# Mutating a nanobody against the flagellar protein FliT

Target, FliT from Azonexus sp.: MSALLDRYRALAQLSDRLAESARAQDWPAILETHEQRQRLIAAIGTPDLATLPAAERSAVRDMLLAMRDSDATVRNELQEWREQIGQLLHGIAPEKADGTA

Starting nanobody: QVQLVESGGGSVQAGGSLRLSCAASGTTSRIIIMGWFRQAPGKEREGVAALLRAFEIPYYADSVKGRFTVSLDNAKNTVYLQMNSLKPEDTALYYCAAILLSGETKGGIRRFNYWGQGTQVTVSA

This is the structural model for those sequences.
Amino acid sequence: MSALLDRYRALAQLSDRLAESARAQDWPAILETHEQRQRLIAAIGTPDLATLPAAERSAVRDMLLAMRDSDATVRNELQEWREQIGQLLHGIAPEKADGTA
Amino acid sequence: QVQLVESGGGSVQAGGSLRLSCAASGTTSRIIIMGWFRQAPGKEREGVAALLRAFEIPYYADSVKGRFTVSLDNAKNTVYLQMNSLKPEDTALYYCAAILLSGETKGGIRRFNYWGQGTQVTVSA
Repeated sequence: MSALLDRYRALAQLSDRLAESARAQDWPAILETHEQRQRLIAAIGTPDLATLPAAERSAVRDMLLAMRDSDATVRNELQEWREQIGQLLHGIAPEKADGTA
Repeated sequence: QVQLVESGGGSVQAGGSLRLSCAASGTTSRIIIMGWFRQAPGKEREGVAALLRAFEIPYYADSVKGRFTVSLDNAKNTVYLQMNSLKPEDTALYYCAAILLSGETKGGIRRFNYWGQGTQVTVSA
């Protein structure tokens, strides 16, 4: 198994954890996992996957497809948070430090 | 717990610009969202802008879109509000606010639970 395949496997695991953290609304885990994933993406860069054996290319493809599904989960959770932020800014008064109930 | 200190307020003529700063200190790693609110005399406090810290995603009230920009310097734990094309109706006391992670944030954003003292912005015609 190549070092490149191991890096993509680690990336897919981070993407799964990010989606899990987003569903659980675990913001410390979201923050940490997002930063780790961004660093690994940068370290992988843009490699030529054609240099991998066909089985390893297929495994990377499957991992990338699974990451796409995890990313969709994260985007959905972020959209819901954006809507809640909009409500806090526009139409539902937040509780104020001045004691407003 | 965090402390929020605003600065950069002042007086400017309509059409001018100001940049507000909000320096955060304390347990700043727990901050999820930083935001700006304002309150004009005799009016209710209203939201102006907010920033989701993890991805630096901004959100704006319709009344300020295109004129105001919120940004973050994570190294300094400071959020900024760049205010351009200022109008007399932007005159208000501007507050920095934050939402910190707690068990109460599970299932949704509930409220801004930390507030600064405010900095005055006055825009003359």

The site is largely helical, spanning roughly target Gln25 to Glu35 and Leu78 to His90. Initially, the binder's CDR1, CDR2 and CDR3 all meet target Trp27, while its framework and CDR2 meet target Leu89. Numbering is sequential along each chain, not by an antibody scheme.

All structures and binding effects here are computational predictions, not experimental measurements. Each trial mutates the running best binder, and mutations are dropped unless stated otherwise.

## Trial 1: Ile99Thr, Lys106Leu, Gly108Thr

When introduced together, Ile99Thr, Lys106Leu and Gly108Thr have essentially no effect on predicted binding. In CDR3, Leu106 trades a faint contact with target Gln25 for packing against target Trp27 and Trp81, while both threonines lose their predecessors' light contacts. The changes may offset each other.

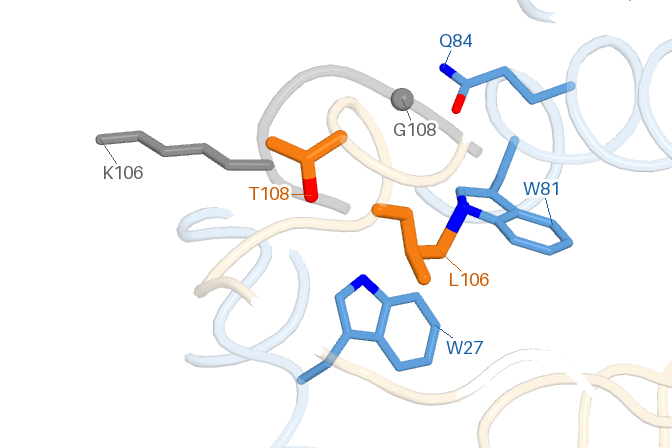
Lys106Leu and Gly108Thr near target Trp27, Trp81 and Gln84, with old side chains gray, new ones orange and target residues blue. Only one of the repeated predictions is pictured each time, with dashes for its possible hydrogen bonds; the text counts only contacts that most of the models share.

## Trial 2: Gly107Lys, Gly108Leu

The modelled interaction with the Gly107Lys, Gly108Leu variant is about unchanged. Lys107 finds no steady partner, but Leu108 reaches target Trp81. The pose shifts, pairing binder Arg53 with target Glu35 while separating binder Ile109 from target Leu88.

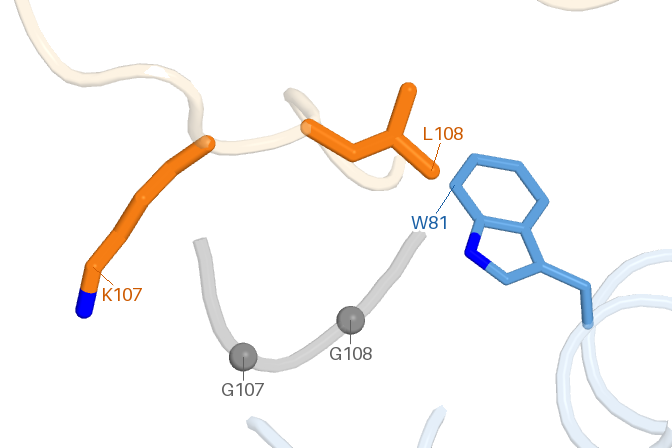
Gly107Lys and Gly108Leu, shown with target Trp81.

## Trial 3: Lys106Tyr, Phe112His

The Lys106Tyr and Phe112His substitutions reduce predicted affinity. Previously, Lys106 grazed target Gln25 and Phe112 rested against target Leu88. Polar histidine may suit that leucine less well, but the variant cannot be placed reliably, so its contacts offer no explanation.

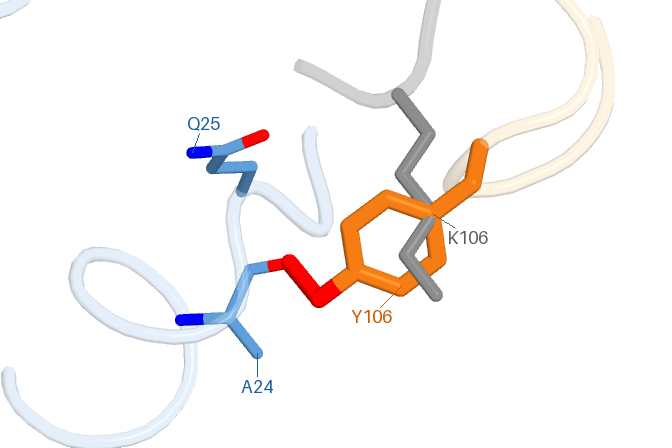
Lys106Tyr near target Ala24 and Gln25.

## Trial 4: Phe55Asn, Ile109Ser

Introducing Phe55Asn and Ile109Ser leaves predicted binding about the same. CDR2's Phe55 lay against target Ile30, His34 and Leu78; asparagine only skims that area, and Ser109 lets go of target Leu88. In the shifted pose, binder Ile32 and Arg110 reach target Trp81, perhaps compensating.

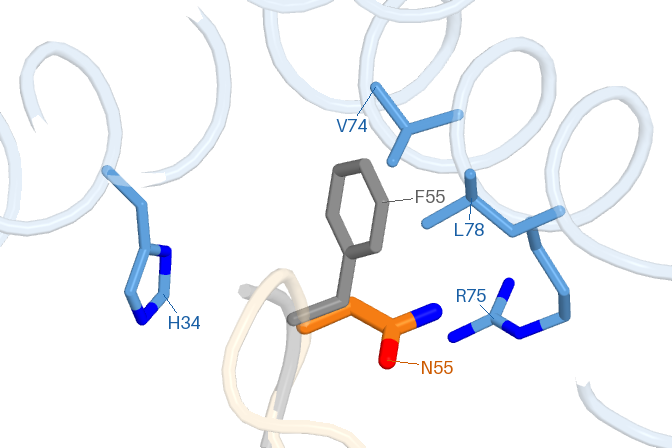
Phe55Asn near target His34, Val74, Arg75 and Leu78.

## Trial 5: Ile33Val, Gly103Glu, Gly108Pro

The predicted interaction benefits in the Ile33Val, Gly103Glu, Gly108Pro variant. Val33 keeps the contact with target Ile85, and position 103 still has no steady partner. Where glycine brushed target Gln25 and Gln84, Pro108 lies against target Trp27 and Trp81. Proline suits aromatic faces and may stiffen CDR3, though its contribution is not isolated. All three mutations enter the running best.

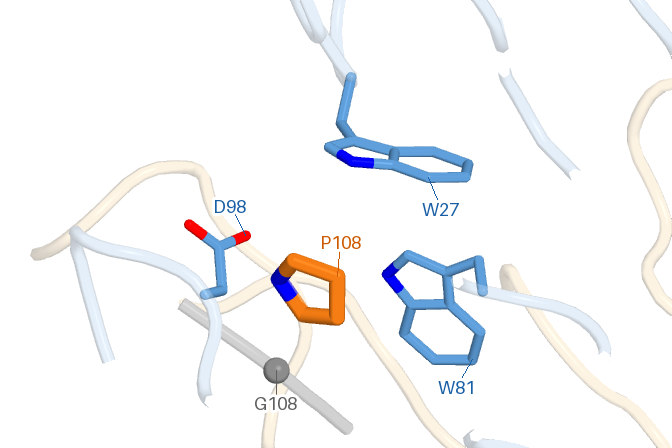
Gly108Pro with target Trp27, Trp81 and Asp98.

## Trial 6: Leu52Ala, Thr105Val

The Leu52Ala and Thr105Val substitutions lower predicted affinity. CDR2's Leu52 bridged target Trp27, Leu78 and Ile85, whereas alanine only just reaches Ile85. Position 105 has no stable contact either way, so lost hydrophobic packing at 52 is the likelier cause.

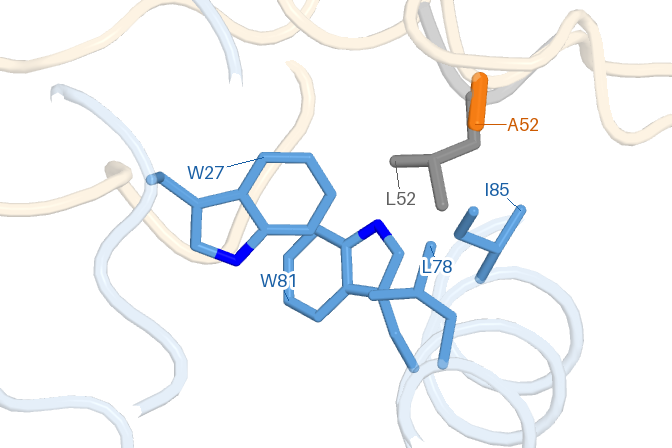
Leu52Ala among target Trp27, Leu78, Trp81 and Ile85.

## Trial 7: Tyr59Ser, Ile109Leu

When introduced into this binder, Tyr59Ser and Ile109Leu improve predicted binding. The pose shifts, and CDR2 position 59 moves from target Gly86 to Ile85. Ile109 had become disengaged; Leu109 nestles against target Trp27 and Ile85 and forms a backbone hydrogen bond with target Gln84. The smaller serine may let the binder settle differently. Both mutations carry forward.

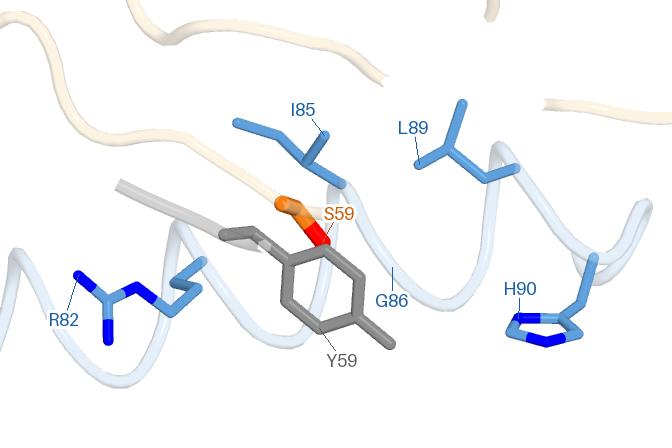
Tyr59Ser near target Arg82, Ile85, Gly86 and Leu89.

## Trial 8: Ile32Leu, Ser59Tyr, Pro108Gly

The computed interaction suffers in the Ile32Leu, Ser59Tyr, Pro108Gly variant. CDR1's Leu32 retains target Trp27, Tyr59 spreads along the target helix from Trp81 to Leu89, and position 108 swaps target Lys96 for a backbone hydrogen bond with target Gln25. However, binder Val33, Phe55 and Ile57 lose contacts on that helix, suggesting that tyrosine's broad footprint comes at its neighbours' expense.

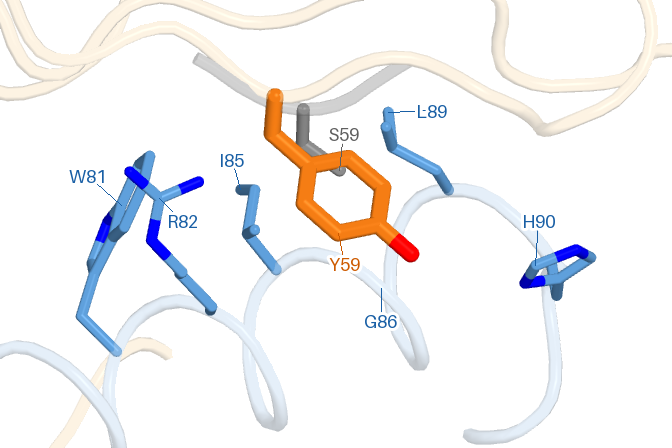
Ser59Tyr along target Trp81, Arg82, Ile85 and Leu89.

## Trial 9: Ile32Tyr, Leu109Phe

The Ile32Tyr and Leu109Phe substitutions sharply reduce predicted affinity. Tyr32 keeps target Trp27 and adds Trp81, but Phe109 abandons leucine's partners for the target's terminal Ala101. The pose shifts, and binder Thr105 loses its backbone hydrogen bond with target Trp27. The added rings may be too bulky here.

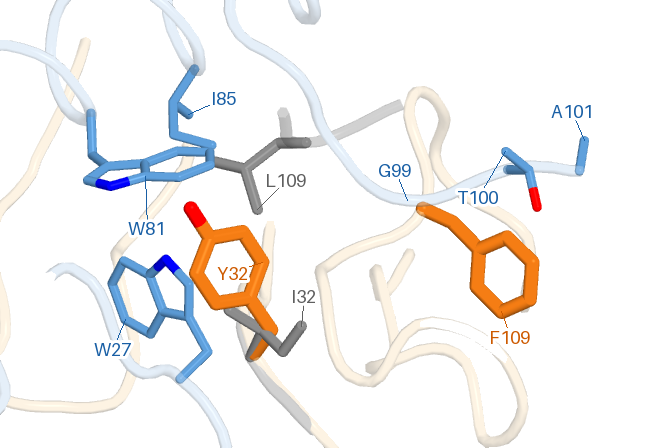
Ile32Tyr and Leu109Phe with target Trp27, Trp81, Ile85 and Ala101.

## Trial 10: Ile32Leu, Leu109Glu

Introducing Ile32Leu and Leu109Glu impairs predicted binding. Leu32 holds target Trp27 and adds Leu31, while Glu109 gives up leucine's packing and hydrogen bond, merely brushing target Trp81 in a shifted pose. A carboxylate is probably ill suited to this nonpolar surface.

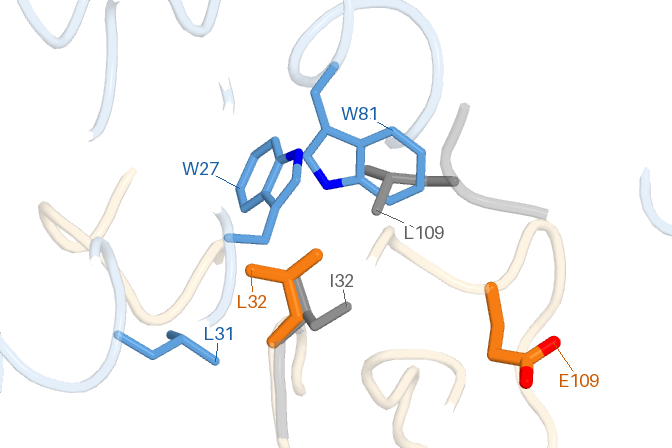
Ile32Leu and Leu109Glu near target Trp27, Leu31 and Trp81.

## Trial 11: Ser59Tyr, Pro108Gly, Leu109Ile

The modelled interaction suffers in the Ser59Tyr, Pro108Gly, Leu109Ile variant, which restores three starting residues. Ile109 keeps leucine's contacts, Tyr59 adds target Arg82, and Gly108 leaves target Lys96. As in trial 8, which shares Tyr59 and Gly108, binder Phe55 loses target Trp81 and binder Ile57 loses target Arg82. That points toward the shared pair without separating them.

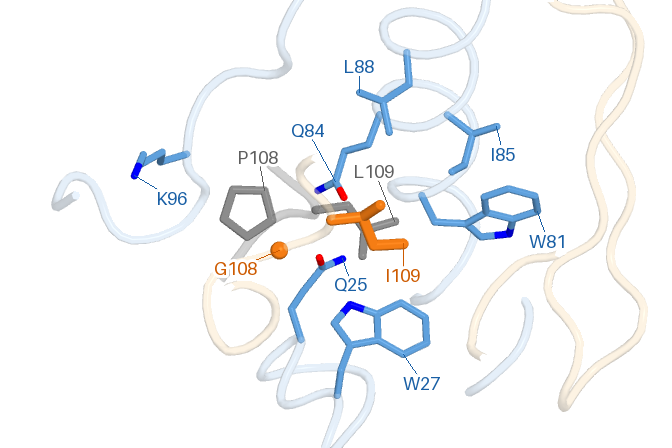
Pro108Gly and Leu109Ile with target Trp27, Gln84, Ile85 and Lys96.

## Trial 12: Leu52Arg, Ser59Met, Leu109Gln

The Leu52Arg, Ser59Met and Leu109Gln substitutions greatly reduce predicted affinity. Arg52 loses target Trp27 and Ile85 and sits near target Arg82, where like charges probably repel. Met59 keeps target Ile85, but Gln109 disengages. The pose shifts, pulling binder Phe55 off target Ile30 and His34.

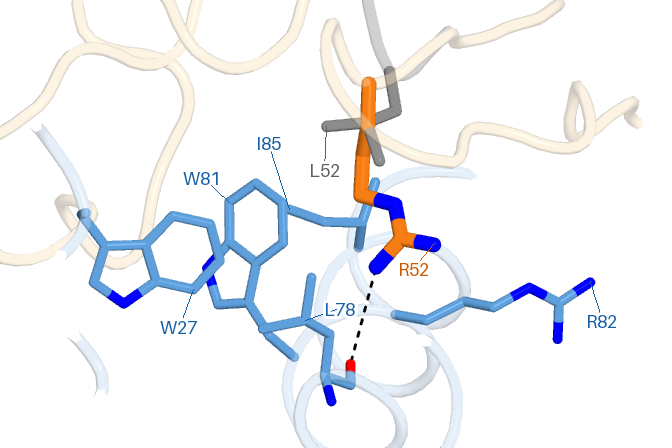
Leu52Arg near target Trp27, Trp81, Arg82 and Ile85.

## Trial 13: Leu101Tyr, Leu109Pro, Phe112Leu

When introduced together, Leu101Tyr, Leu109Pro and Phe112Leu severely impair predicted binding. The original CDR3 side chains covered target Trp27, Pro28, Ile85 and Leu88. Proline lacks a backbone hydrogen bond donor and could distort the loop, but the variant's placement is too uncertain to establish a cause.

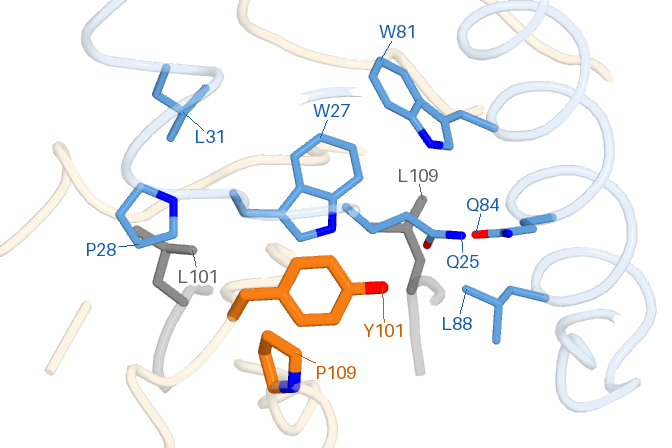
Leu101Tyr and Leu109Pro laid onto the earlier pose, near target Trp27, Pro28, Gln84 and Leu88.

## Trial 14: Ala54Asn, Phe55Leu

The predicted interaction suffers heavily in the Ala54Asn, Phe55Leu variant. Asn54 keeps the backbone hydrogen bond with target His34 and adds target Leu31. Leu55 retains His34 but loses target Ile30, Leu78 and Trp81. The ring may matter in this pose, though trial 4 tolerated its loss in another background and Asn54 could share the blame.

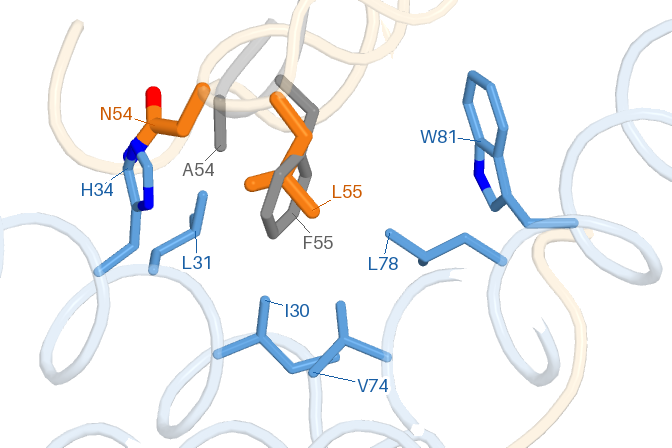
Ala54Asn and Phe55Leu near target Ile30, His34, Leu78 and Trp81.

## Trial 15: Met34Val, Arg53Pro, Pro58Thr

The Met34Val, Arg53Pro and Pro58Thr substitutions enhance predicted affinity. Binder positions 34 and 53 have no steady target contact before or after, and Thr58 loses a backbone hydrogen bond with target Arg82. The benefit may come indirectly, through the shape of CDR1 and CDR2: binder Arg30 now meets target Leu31 and forms a salt bridge with target Glu35, while binder Ile57 gains target Trp81. All three mutations join the running best.

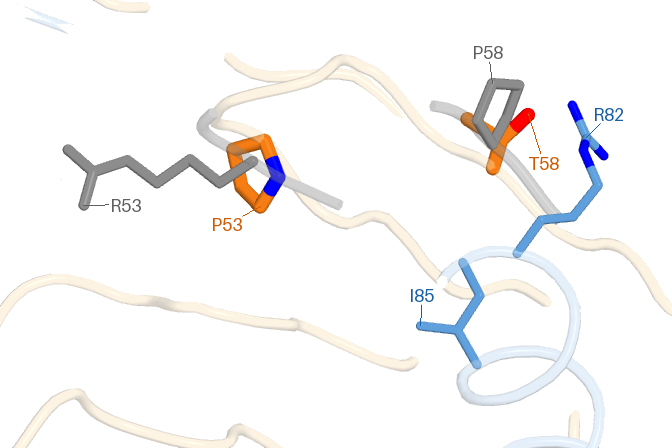
Arg53Pro and Pro58Thr with target Arg82 and Ile85.

## Trial 16: Ser59Gly, Leu109Gly

Introducing Ser59Gly and Leu109Gly impairs predicted binding. Position 59 touches the target only lightly either way, but Gly109 loses target Trp27 and the hydrogen bond with Gln84. The pose shifts and binder Arg30's salt bridge breaks, suggesting that Leu109 helps anchor this arrangement.

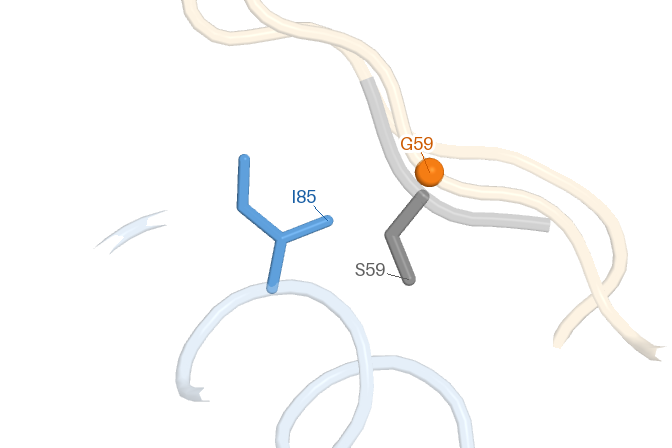
Ser59Gly beside target Ile85.

## Trial 17: Ile32Phe, Leu109Phe, Phe112Tyr

The computed interaction suffers greatly in the Ile32Phe, Leu109Phe, Phe112Tyr variant. Phe32 and Tyr112 keep target Trp27 and Leu88, respectively, and Phe109 extends leucine's reach to target Trp81, Ile85 and Leu88. Binder Lys106 loses its salt bridge with target Asp26, but the contacts hardly explain so large a drop. Trial 9 also paired rings at 32 and 109 and fared similarly.

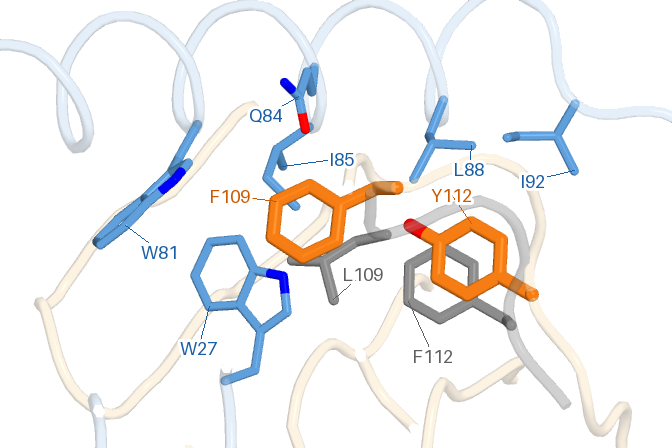
Leu109Phe and Phe112Tyr near target Trp27, Trp81, Ile85 and Leu88.

## The best design

The best design, from trial 15, carries Ile33Val, Met34Val, Arg53Pro, Pro58Thr, Tyr59Ser, Gly103Glu, Gly108Pro and Ile109Leu. It is predicted to bind far better than the starting nanobody, with moderate confidence in the modelled interface.

Final sequence: QVQLVESGGGSVQAGGSLRLSCAASGTTSRIIVVGWFRQAPGKEREGVAALLPAFEITSYADSVKGRFTVSLDNAKNTVYLQMNSLKPEDTALYYCAAILLSEETKGPLRRFNYWGQGTQVTVSA

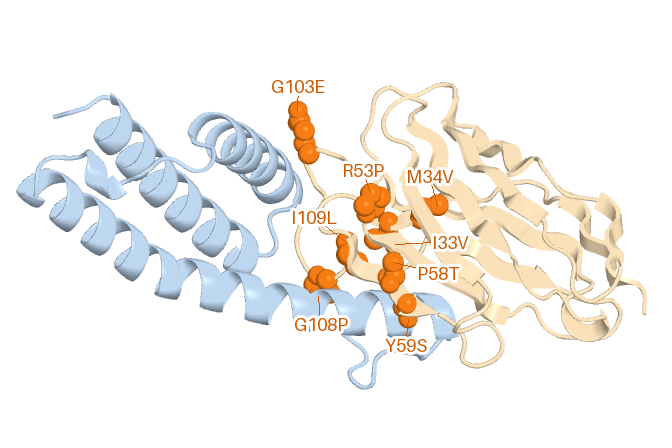
The final complex, with the target pale blue, the binder pale orange and side chains that differ from the start as orange spheres.

## What FliT wants from a binder

The predictions favor aliphatic side chains around target Trp27, supplied by binder Ile32, Leu52, Leu101 and Leu109. Binder Phe55 spans target Ile30, His34, Leu78 and Trp81, with Ile57 alongside. Further nonpolar contacts pair binder Val33 with target Ile85, binder Ile99 and Phe112 with target Leu88, and binder Phe37 and Ala50 with target Leu89.

Around this core, positive binder residues Arg30 and Lys106 meet target Glu35 and Asp26, and hydrogen bonds involving the backbone reach target Gln25, Trp27, His34 and Gln84. The favored designs also combine a small serine at binder position 59 with proline at 108.

Because mutations came in groups, the cautions are inferences. The predictions disfavor alanine or arginine at binder position 52, paired aromatic rings at 32 and 109, and, once Leu109 is seated, replacing it with a charged or polar residue, glycine or proline. Broader contact by one side chain does not by itself mean better predicted binding.